# Side-chain swaps in a minibinder against a DUF4177 domain-containing protein

The target is a DUF4177 domain-containing protein.

Target sequence: MGSWKDYYQPQLKKIVYAINRPNLIKLIEDHEKRGWEQASEIKEYGYGLGILMIFEKGEKKHASNS

Starting minibinder: SNRRILRRILRALRRFAREPGISRRFRRIVRRLIRIVRRGLRRGMSYPRVYYELVRVINRAPLKYMFENTDFLSSVAERVARIIQ

A model of the two together, with the target as the first chain:
Amino acid sequence: MGSWKDYYQPQLKKIVYAINRPNLIKLIEDHEKRGWEQASEIKEYGYGLGILMIFEKGEKKHASNS
Amino acid sequence: SNRRILRRILRALRRFAREPGISRRFRRIVRRLIRIVRRGLRRGMSYPRVYYELVRVINRAPLKYMFENTDFLSSVAERVARIIQ
Repeated sequence: MGSWKDYYQPQLKKIVYAINRPNLIKLIEDHEKRGWEQASEIKEYGYGLGILMIFEKGEKKHASNS
Repeated sequence: SNRRILRRILRALRRFAREPGISRRFRRIVRRLIRIVRRGLRRGMSYPRVYYELVRVINRAPLKYMFENTDFLSSVAERVARIIQ
């Protein structure tokens, strides 16, 4: 029985989207507190703005060296 | 244990599927995730293998769903990932 790392751990990722930059920045900050990291520049998507974010191992401040 | 982890994931997904105000499109994504976990339980699949399949669905969610449900989809992804930690 292997660990989940033995099956190639896929990277969770998604576009985080808002209708304008201030709302997007707020969503980015909220996601960063929850363990997501920015993985692209902010780009136009339809009528608003979006950014690719990735989720590594939960909250990065809790996933330190210990 | 493996079965307990999968059952915890299933319970969490069912709660998301019942959230008031959830869009039909997001509910369909969550129900698809539920079917994957149920199949995994039935077939005795390991939780890392089931997780791989869930991530593929989440990562490939149509952009249209992300416009409507970005925070809910993020919450589902986070919950599943943390259960397997």

None of these binders has been made or tested, and all structures and binding effects are computed predictions.

## L63->F + F67->P

With L63->F + F67->P installed, the design is expected to prove an inferior binder. In the starting design, which serves as the incumbent, binder L63 on helix 3 rests against target I15, and binder F67 in the following loop lies against target Y17. The variant cannot be placed reliably on the target. Proline removes an aromatic ring and restricts the loop backbone, a plausible cost, but the extra bulk at position 63 could also be responsible. Neither swap is kept.

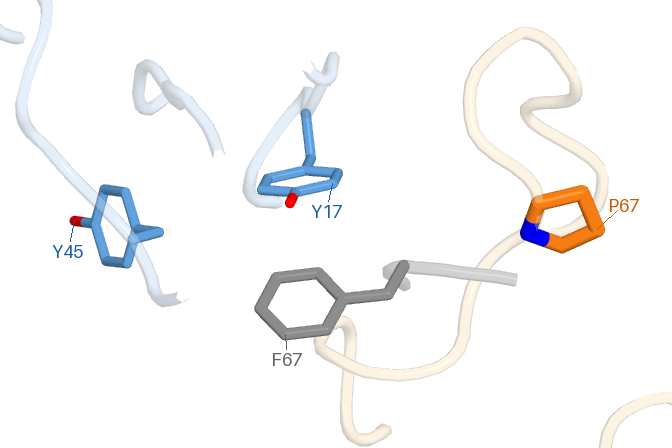
F67->P overlaid on the incumbent's pose, with the old side chain in gray, the new one in orange, and target Y17 and Y45 in blue. Each close-up shows one of several predicted models, with close polar atoms joined by dashes; some don't hold up in repeat predictions, and the text doesn't count them.

## A77->M

Think of A77->M as a neutral swap for predicted binding. Binder A77, on helix 4, touches target L12 and W36, whereas methionine touches only L12. The binder also shifts: its Y52 reaches target Q9, its Y51 leaves target P10, and its T70 loses backbone-mediated hydrogen bonds with target K14 and I15. The longer side chain seems to be accommodated by rearrangement, with no net benefit, and alanine stays.

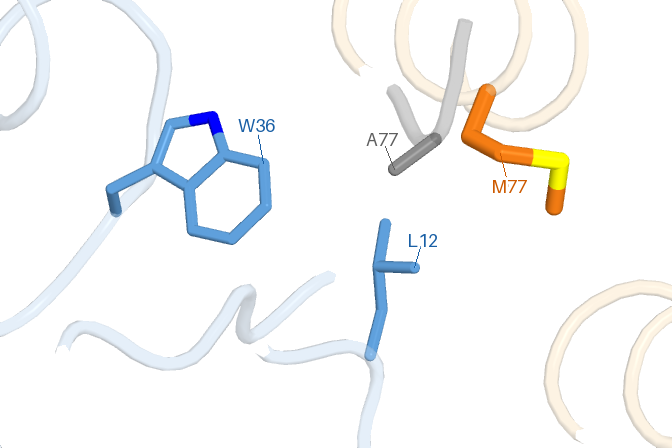
A77->M beside target L12 and W36.

## S46->T + D71->S

Our model estimates that S46->T + D71->S diminishes binding. Binder S46 is a loop residue with no steady partner on the target. Binder D71, on helix 4, forms a salt bridge with target R34 while lying near the like charge of target D30. Serine would remove both attraction and repulsion. The lost bridge may matter more, although the variant's geometry is uncertain and the swaps are not separated. The incumbent stands.

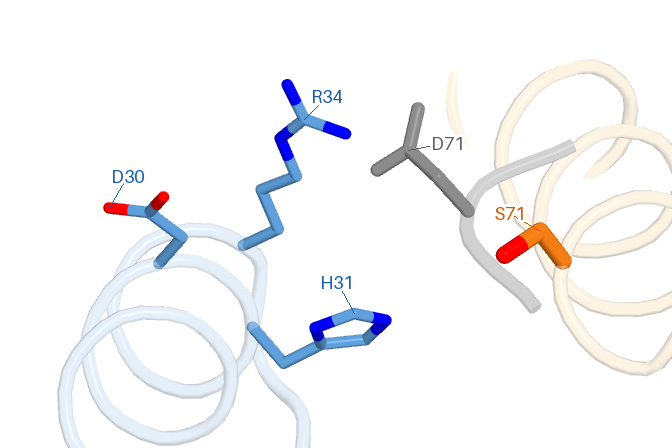
D71->S near target D30, H31 and R34.

## S46->H + I58->F

Applied to this binder, S46->H + I58->F is predicted to be neutral for binding the target. Binder I58 on helix 3 leans against target L12, while binder S46 has no lasting contact to lose. Phenylalanine preserves the nonpolar character of position 58, which might account for the tolerance, but no dependable pose emerges to support that reading. The pair is not carried forward.

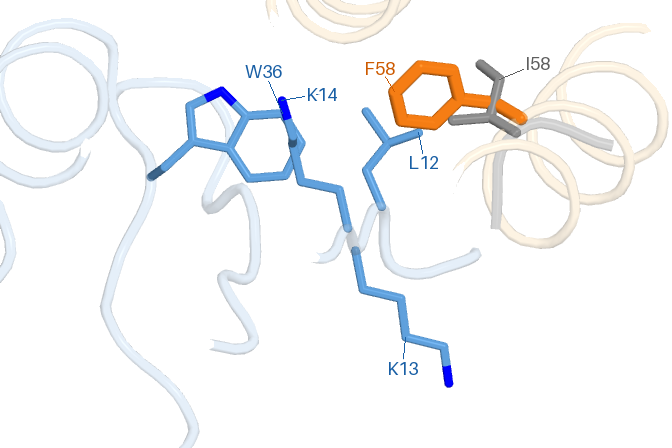
I58->F with target L12, K13, K14 and W36.

## L63->I

Following L63->I, the binder is predicted to hold the target about as strongly as before. Isoleucine keeps the helix 3 contact with target I15 and adds one with target Y45. In the neighboring loop, however, binder T70 gives up its backbone-mediated hydrogen bonds with target K14 and I15. The added packing and lost polar contacts may roughly cancel, a reminder to judge a new contact alongside changes elsewhere. Leucine is retained.

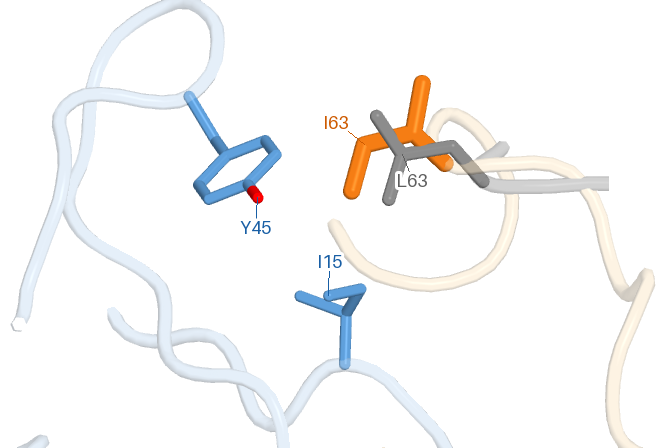
L63->I next to target I15 and Y45.

## Y51->F

With Y51->F installed, the variant is computed to be a poorer binder. Binder Y51, on helix 3, lies against target P10, a familiar pairing of an aromatic ring with proline. Phenylalanine lacks only the hydroxyl, yet the variant has no well-defined bound arrangement. The incumbent shows no hydrogen bond from that hydroxyl to the target, so the contacts do not explain the loss. Tyrosine stays.

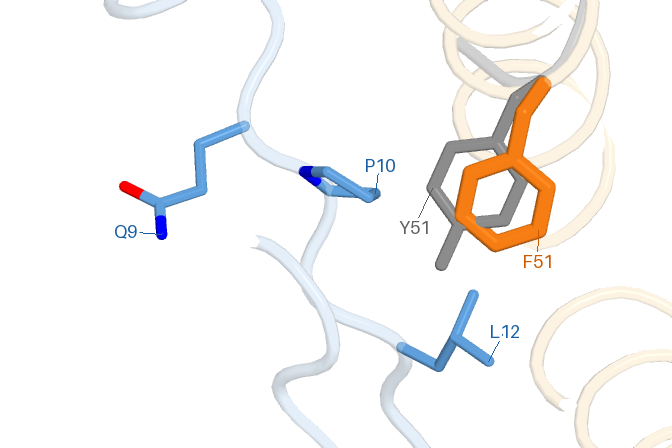
Y51->F alongside target Q9, P10 and L12.

## I58->Q + R82->S

Think of I58->Q + R82->S as a predicted downgrade to binding. In the incumbent, I58 meets target L12, and R82 on helix 4 donates a hydrogen bond to the backbone of target R34. Glutamine would put a polar amide beside a leucine, and serine is probably too short to replace the arginine's bond. Either could hurt, and with no trustworthy structure for the variant, both explanations remain inferences. The pair is dropped.

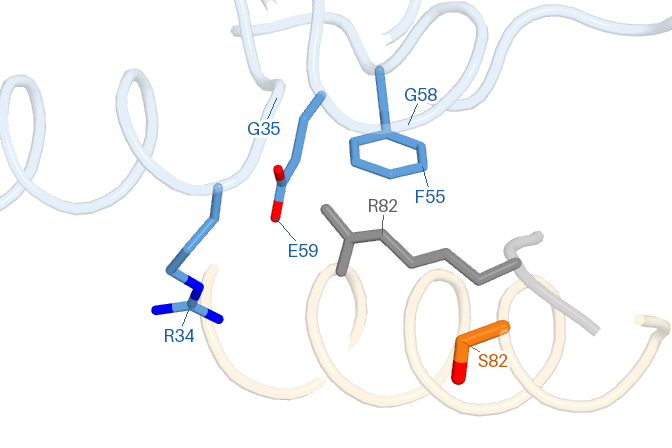
R82->S superimposed on the incumbent's pose, near target R34, G35 and F55.

## V55->Y

Our model estimates that V55->Y weakens binding. Binder V55, on helix 3, nestles against both P10 and L12 of the target. Where the tyrosine would settle is unclear, because the variant's placement is uncertain. Its ring is much larger than valine's compact branch, so a reasonable inference is that this site has little room to spare. The incumbent keeps valine.

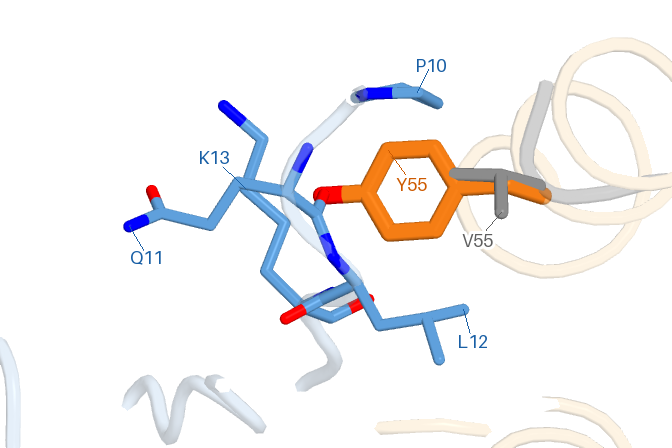
V55->Y laid onto the incumbent's pose, with target P10, Q11, L12 and K13.

## L73->E + I84->W

Applied to the incumbent, L73->E + I84->W is predicted to be detrimental to binding. Both positions belong to binder helix 4, where L73 contacts target K14 and I84 has no consistent partner. Glutamate near lysine could in principle form a salt bridge, but the variant yields no reliable pose that shows one. The cost may come from losing leucine's nonpolar surface, from adding a bulky tryptophan, or from both. Neither swap is adopted.

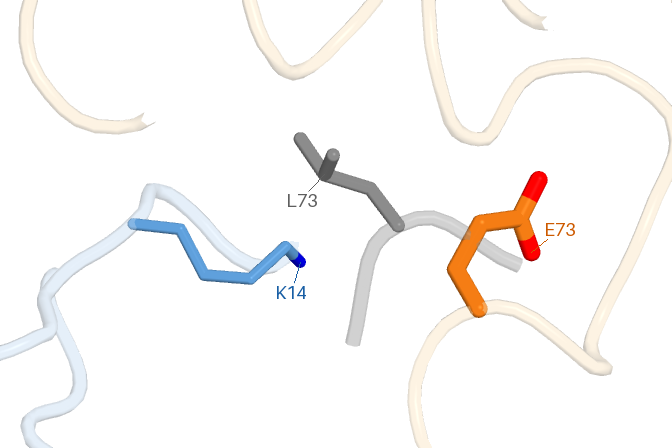
L73->E overlaid on the incumbent's pose beside target K14.

## D71->E + A77->Q

Following D71->E + A77->Q, the binder is expected to hold the target more weakly. On binder helix 4, D71 pairs with target R34 near target D30, and A77 fits against target L12 and W36. The new contacts cannot be assigned with confidence. Glutamate keeps the charge but extends its reach, which might disturb the pairing, while glutamine brings a polar group to a nonpolar patch. Since methionine is tolerated at 77, size alone is an unlikely explanation there. The incumbent is unchanged.

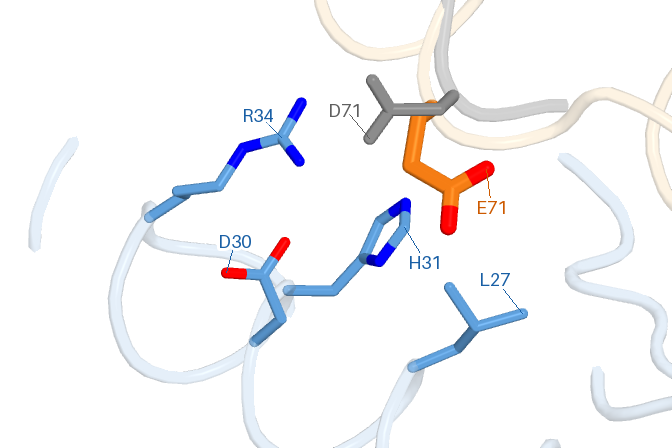
D71->E placed on the incumbent's pose, near target L27, D30, H31 and R34.

## M66->F

With M66->F in place, the design is predicted to prove an inferior binder. Binder M66, in the loop between helices 3 and 4, only grazes target I15. A larger hydrophobic group can sometimes firm up such a contact, but this variant settles into no clear pose. A rigid ring may fit less readily here than methionine's flexible chain. Methionine remains.

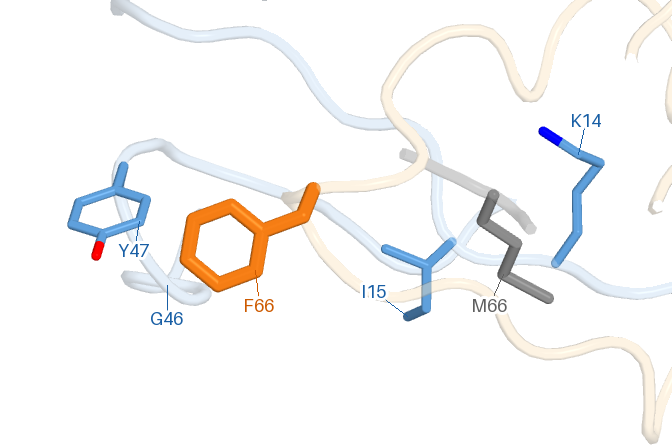
M66->F superimposed on the incumbent's pose, with target K14, I15, G46 and Y47.

## F67->D + I84->L

Think of F67->D + I84->L as a downgrade to modelled binding. Aspartate replaces the binder's loop ring, which lies against target Y17, with a small charged group. The swap at binder I84 is conservative and involves no steady contact. The variant's pose is unresolved, but both variants that remove F67 fare worse, suggesting that the ring matters. Each carries a second swap, so the evidence is indirect. The pair is set aside.

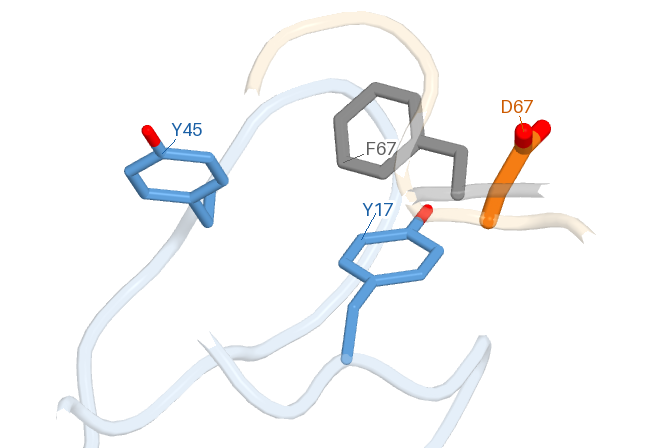
F67->D near target Y17 and Y45.

## V55->L + L63->H

Our model estimates that V55->L + L63->H reduces binding. These helix 3 swaps alter two nonpolar contacts, binder V55 with target P10 and L12, and binder L63 with target I15. No dependable structure shows what replaces them. Leucine may crowd position 55, as proposed for tyrosine, and histidine is a more polar neighbor for target I15 than either leucine or the tolerated isoleucine. Their effects cannot be separated, and the incumbent stands.

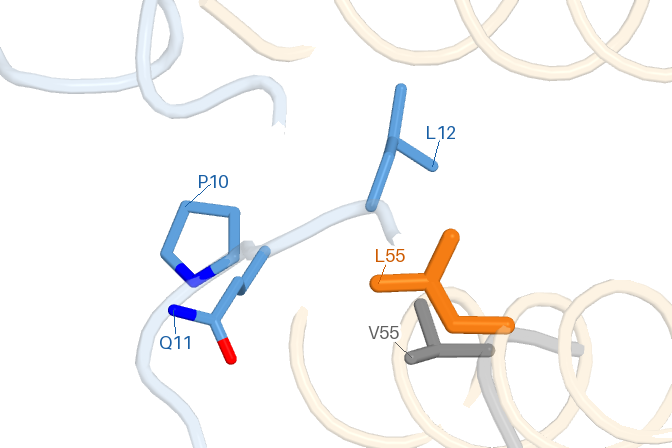
V55->L beside target P10, Q11 and L12.

## Y47->A + P48->I

Applied to this binder, Y47->A + P48->I is predicted to harm binding. At the start of binder helix 3, P48 touches target W4, while Y47 makes no persistent contact. The variant's bound position is uncertain. Isoleucine gives up a pairing of proline with tryptophan, and trimming the tyrosine could affect the binder's own packing, so the cost may be direct or indirect. Both original residues stay.

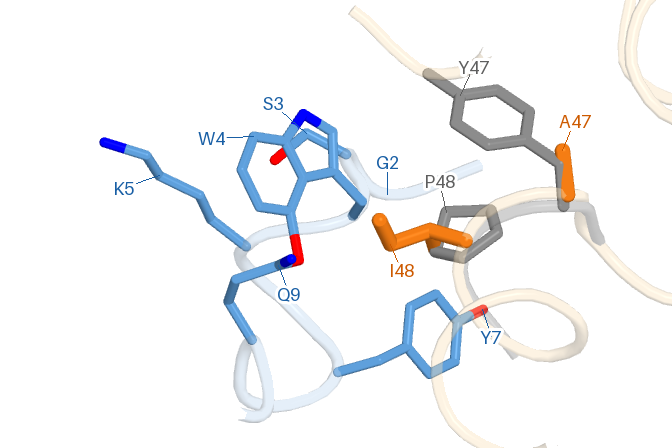
Y47->A + P48->I laid onto the incumbent's pose, near target W4, K5, Y7 and Q9.

## Q85->K

Following Q85->K, the binder's computed affinity is about what it was before. Q85, the binder's last residue, brushes target K57 and G58. Lysine instead forms a salt bridge with target E56, while binder T70 loses its hydrogen bond to the backbone of target I15. An ion pair at a chain end often contributes little, since water competes for both charges and a mobile residue must be held still. That may apply here, and the swap is not retained.

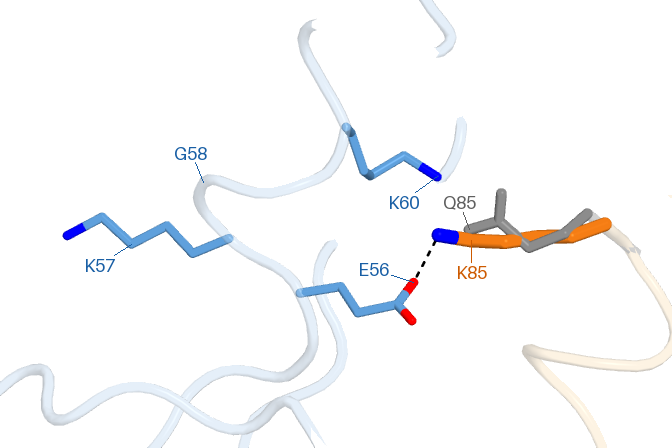
Q85->K with target E56, K57, G58 and K60.

## V55->I + A81->E

With V55->I + A81->E installed, the variant is expected to be a weaker binder. In the incumbent, V55 meets target P10 and L12, and A81 on helix 4 sits against target F55. The variant cannot be positioned with confidence. Glutamate would bring a charge up to a nonpolar ring, and isoleucine adds bulk. All three variants that enlarge binder V55 fare worse, though only the tyrosine swap tests that position alone. The pair is discarded.

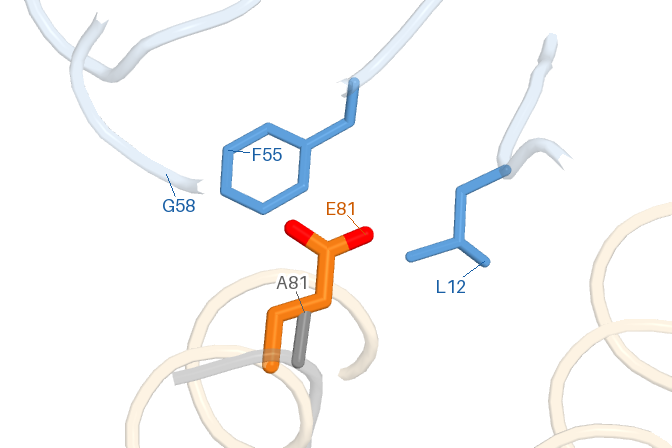
A81->E overlaid on the incumbent's pose, with target L12, F55 and G58.

## S74->D

Think of S74->D as an upgrade to predicted binding. Binder S74, on helix 4, hydrogen-bonds to target K14 and H31 and lies against both, as well as target W36. Aspartate stays against K14 and forms salt bridges with both target K14 and R34. Elsewhere, binder D71 is no longer close to the like charge of target D30, and binder T70 loses its backbone-mediated bonds with target K14 and I15.

One carboxylate engaging two positive side chains, perhaps helped by the eased repulsion, appears to outweigh those losses. Because the swap is made alone, the gain can be assigned to it. This variant becomes the incumbent.

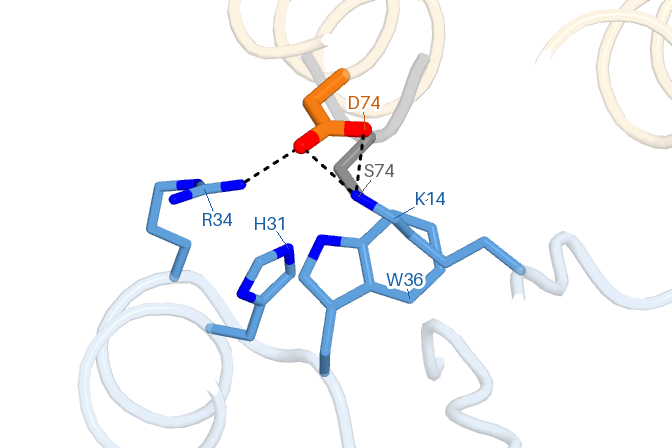
S74->D among target K14, H31, R34 and W36.

## R56->Q + P62->L

Our model estimates that R56->Q + P62->L greatly boosts binding over the incumbent carrying D74. Both swaps lie on binder helix 3. R56 has no steady target contact, and the glutamine replacing it only skims target P10. Binder P62 rests against target K14, as does the new leucine.

Such small contact changes do not explain so large a gain. Leucine restores a backbone hydrogen-bond donor and may steady the helix, while removing arginine may make the binder more compatible with the target's lysine-bearing strand. Neither swap is tested alone, so the credit belongs to the pair, and both are kept.

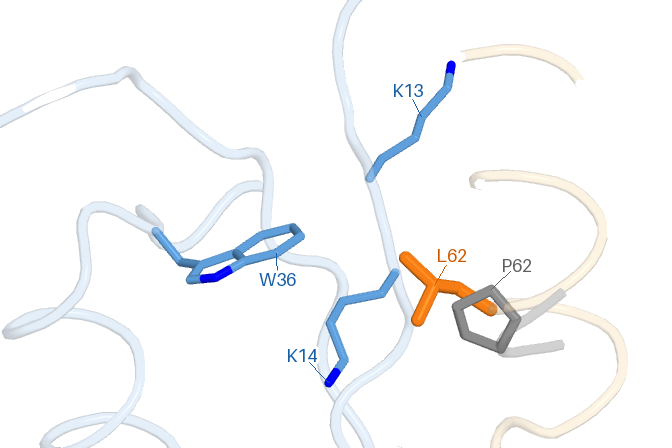
P62->L beside target K13, K14 and W36.

## The design with R56->Q + P62->L + S74->D

The best design overall carries these three swaps. It has a confidently modelled interface and is predicted to bind far better than the starting design.

Final sequence: SNRRILRRILRALRRFAREPGISRRFRRIVRRLIRIVRRGLRRGMSYPRVYYELVQVINRALLKYMFENTDFLDSVAERVARIIQ

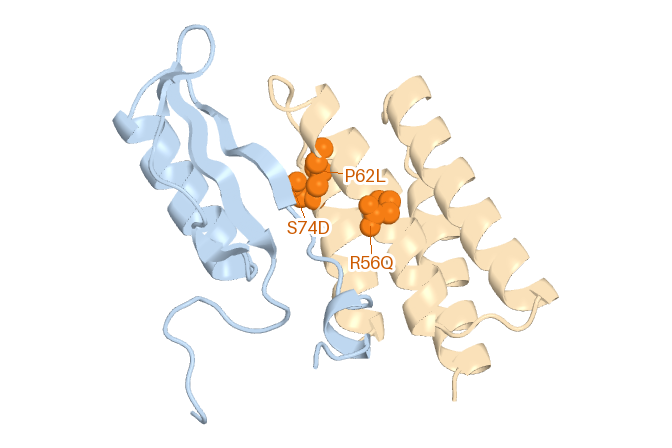
The whole final complex, with the target in pale blue, the binder in pale orange, and the side chains from R56->Q + P62->L + S74->D as orange spheres.

## What this target wants from a binder

The predictions favor a largely nonpolar face along the target stretch from P10 to Y17. Binder Y51, Y52 and V55 cover target P10, binder V55, I58 and A77 gather around target L12, and the amide of binder N59 bonds to the backbone of target Q11 and K13. In the binder's loop, flexible M66 meets target I15 and Y45, and aromatic F67 meets target Y17. Leucine at binder position 62 and glutamine at 56 are favored as a pair.

On helix 4, the predictions favor acidic side chains that can reach target K14 and R34. Binder D74 bridges both and, in the final complex, hydrogen-bonds to target H31. Binder E78 pairs with target R34 and bonds to target W36. Small A81 and long R82 on the binder lie against target F55, with the arginine also reaching the backbone of target R34.

Single swaps argue against tyrosine at binder position 55 and phenylalanine at 51 or 66. Paired swaps suggest, less firmly, avoiding the loss of binder F67 and the placement of polar or charged groups at 58, 63, 73, 77 and 81. An added contact alone does not ensure a predicted gain, and the clearest benefit from a single swap comes where one short acidic side chain meets two of the target's positive charges.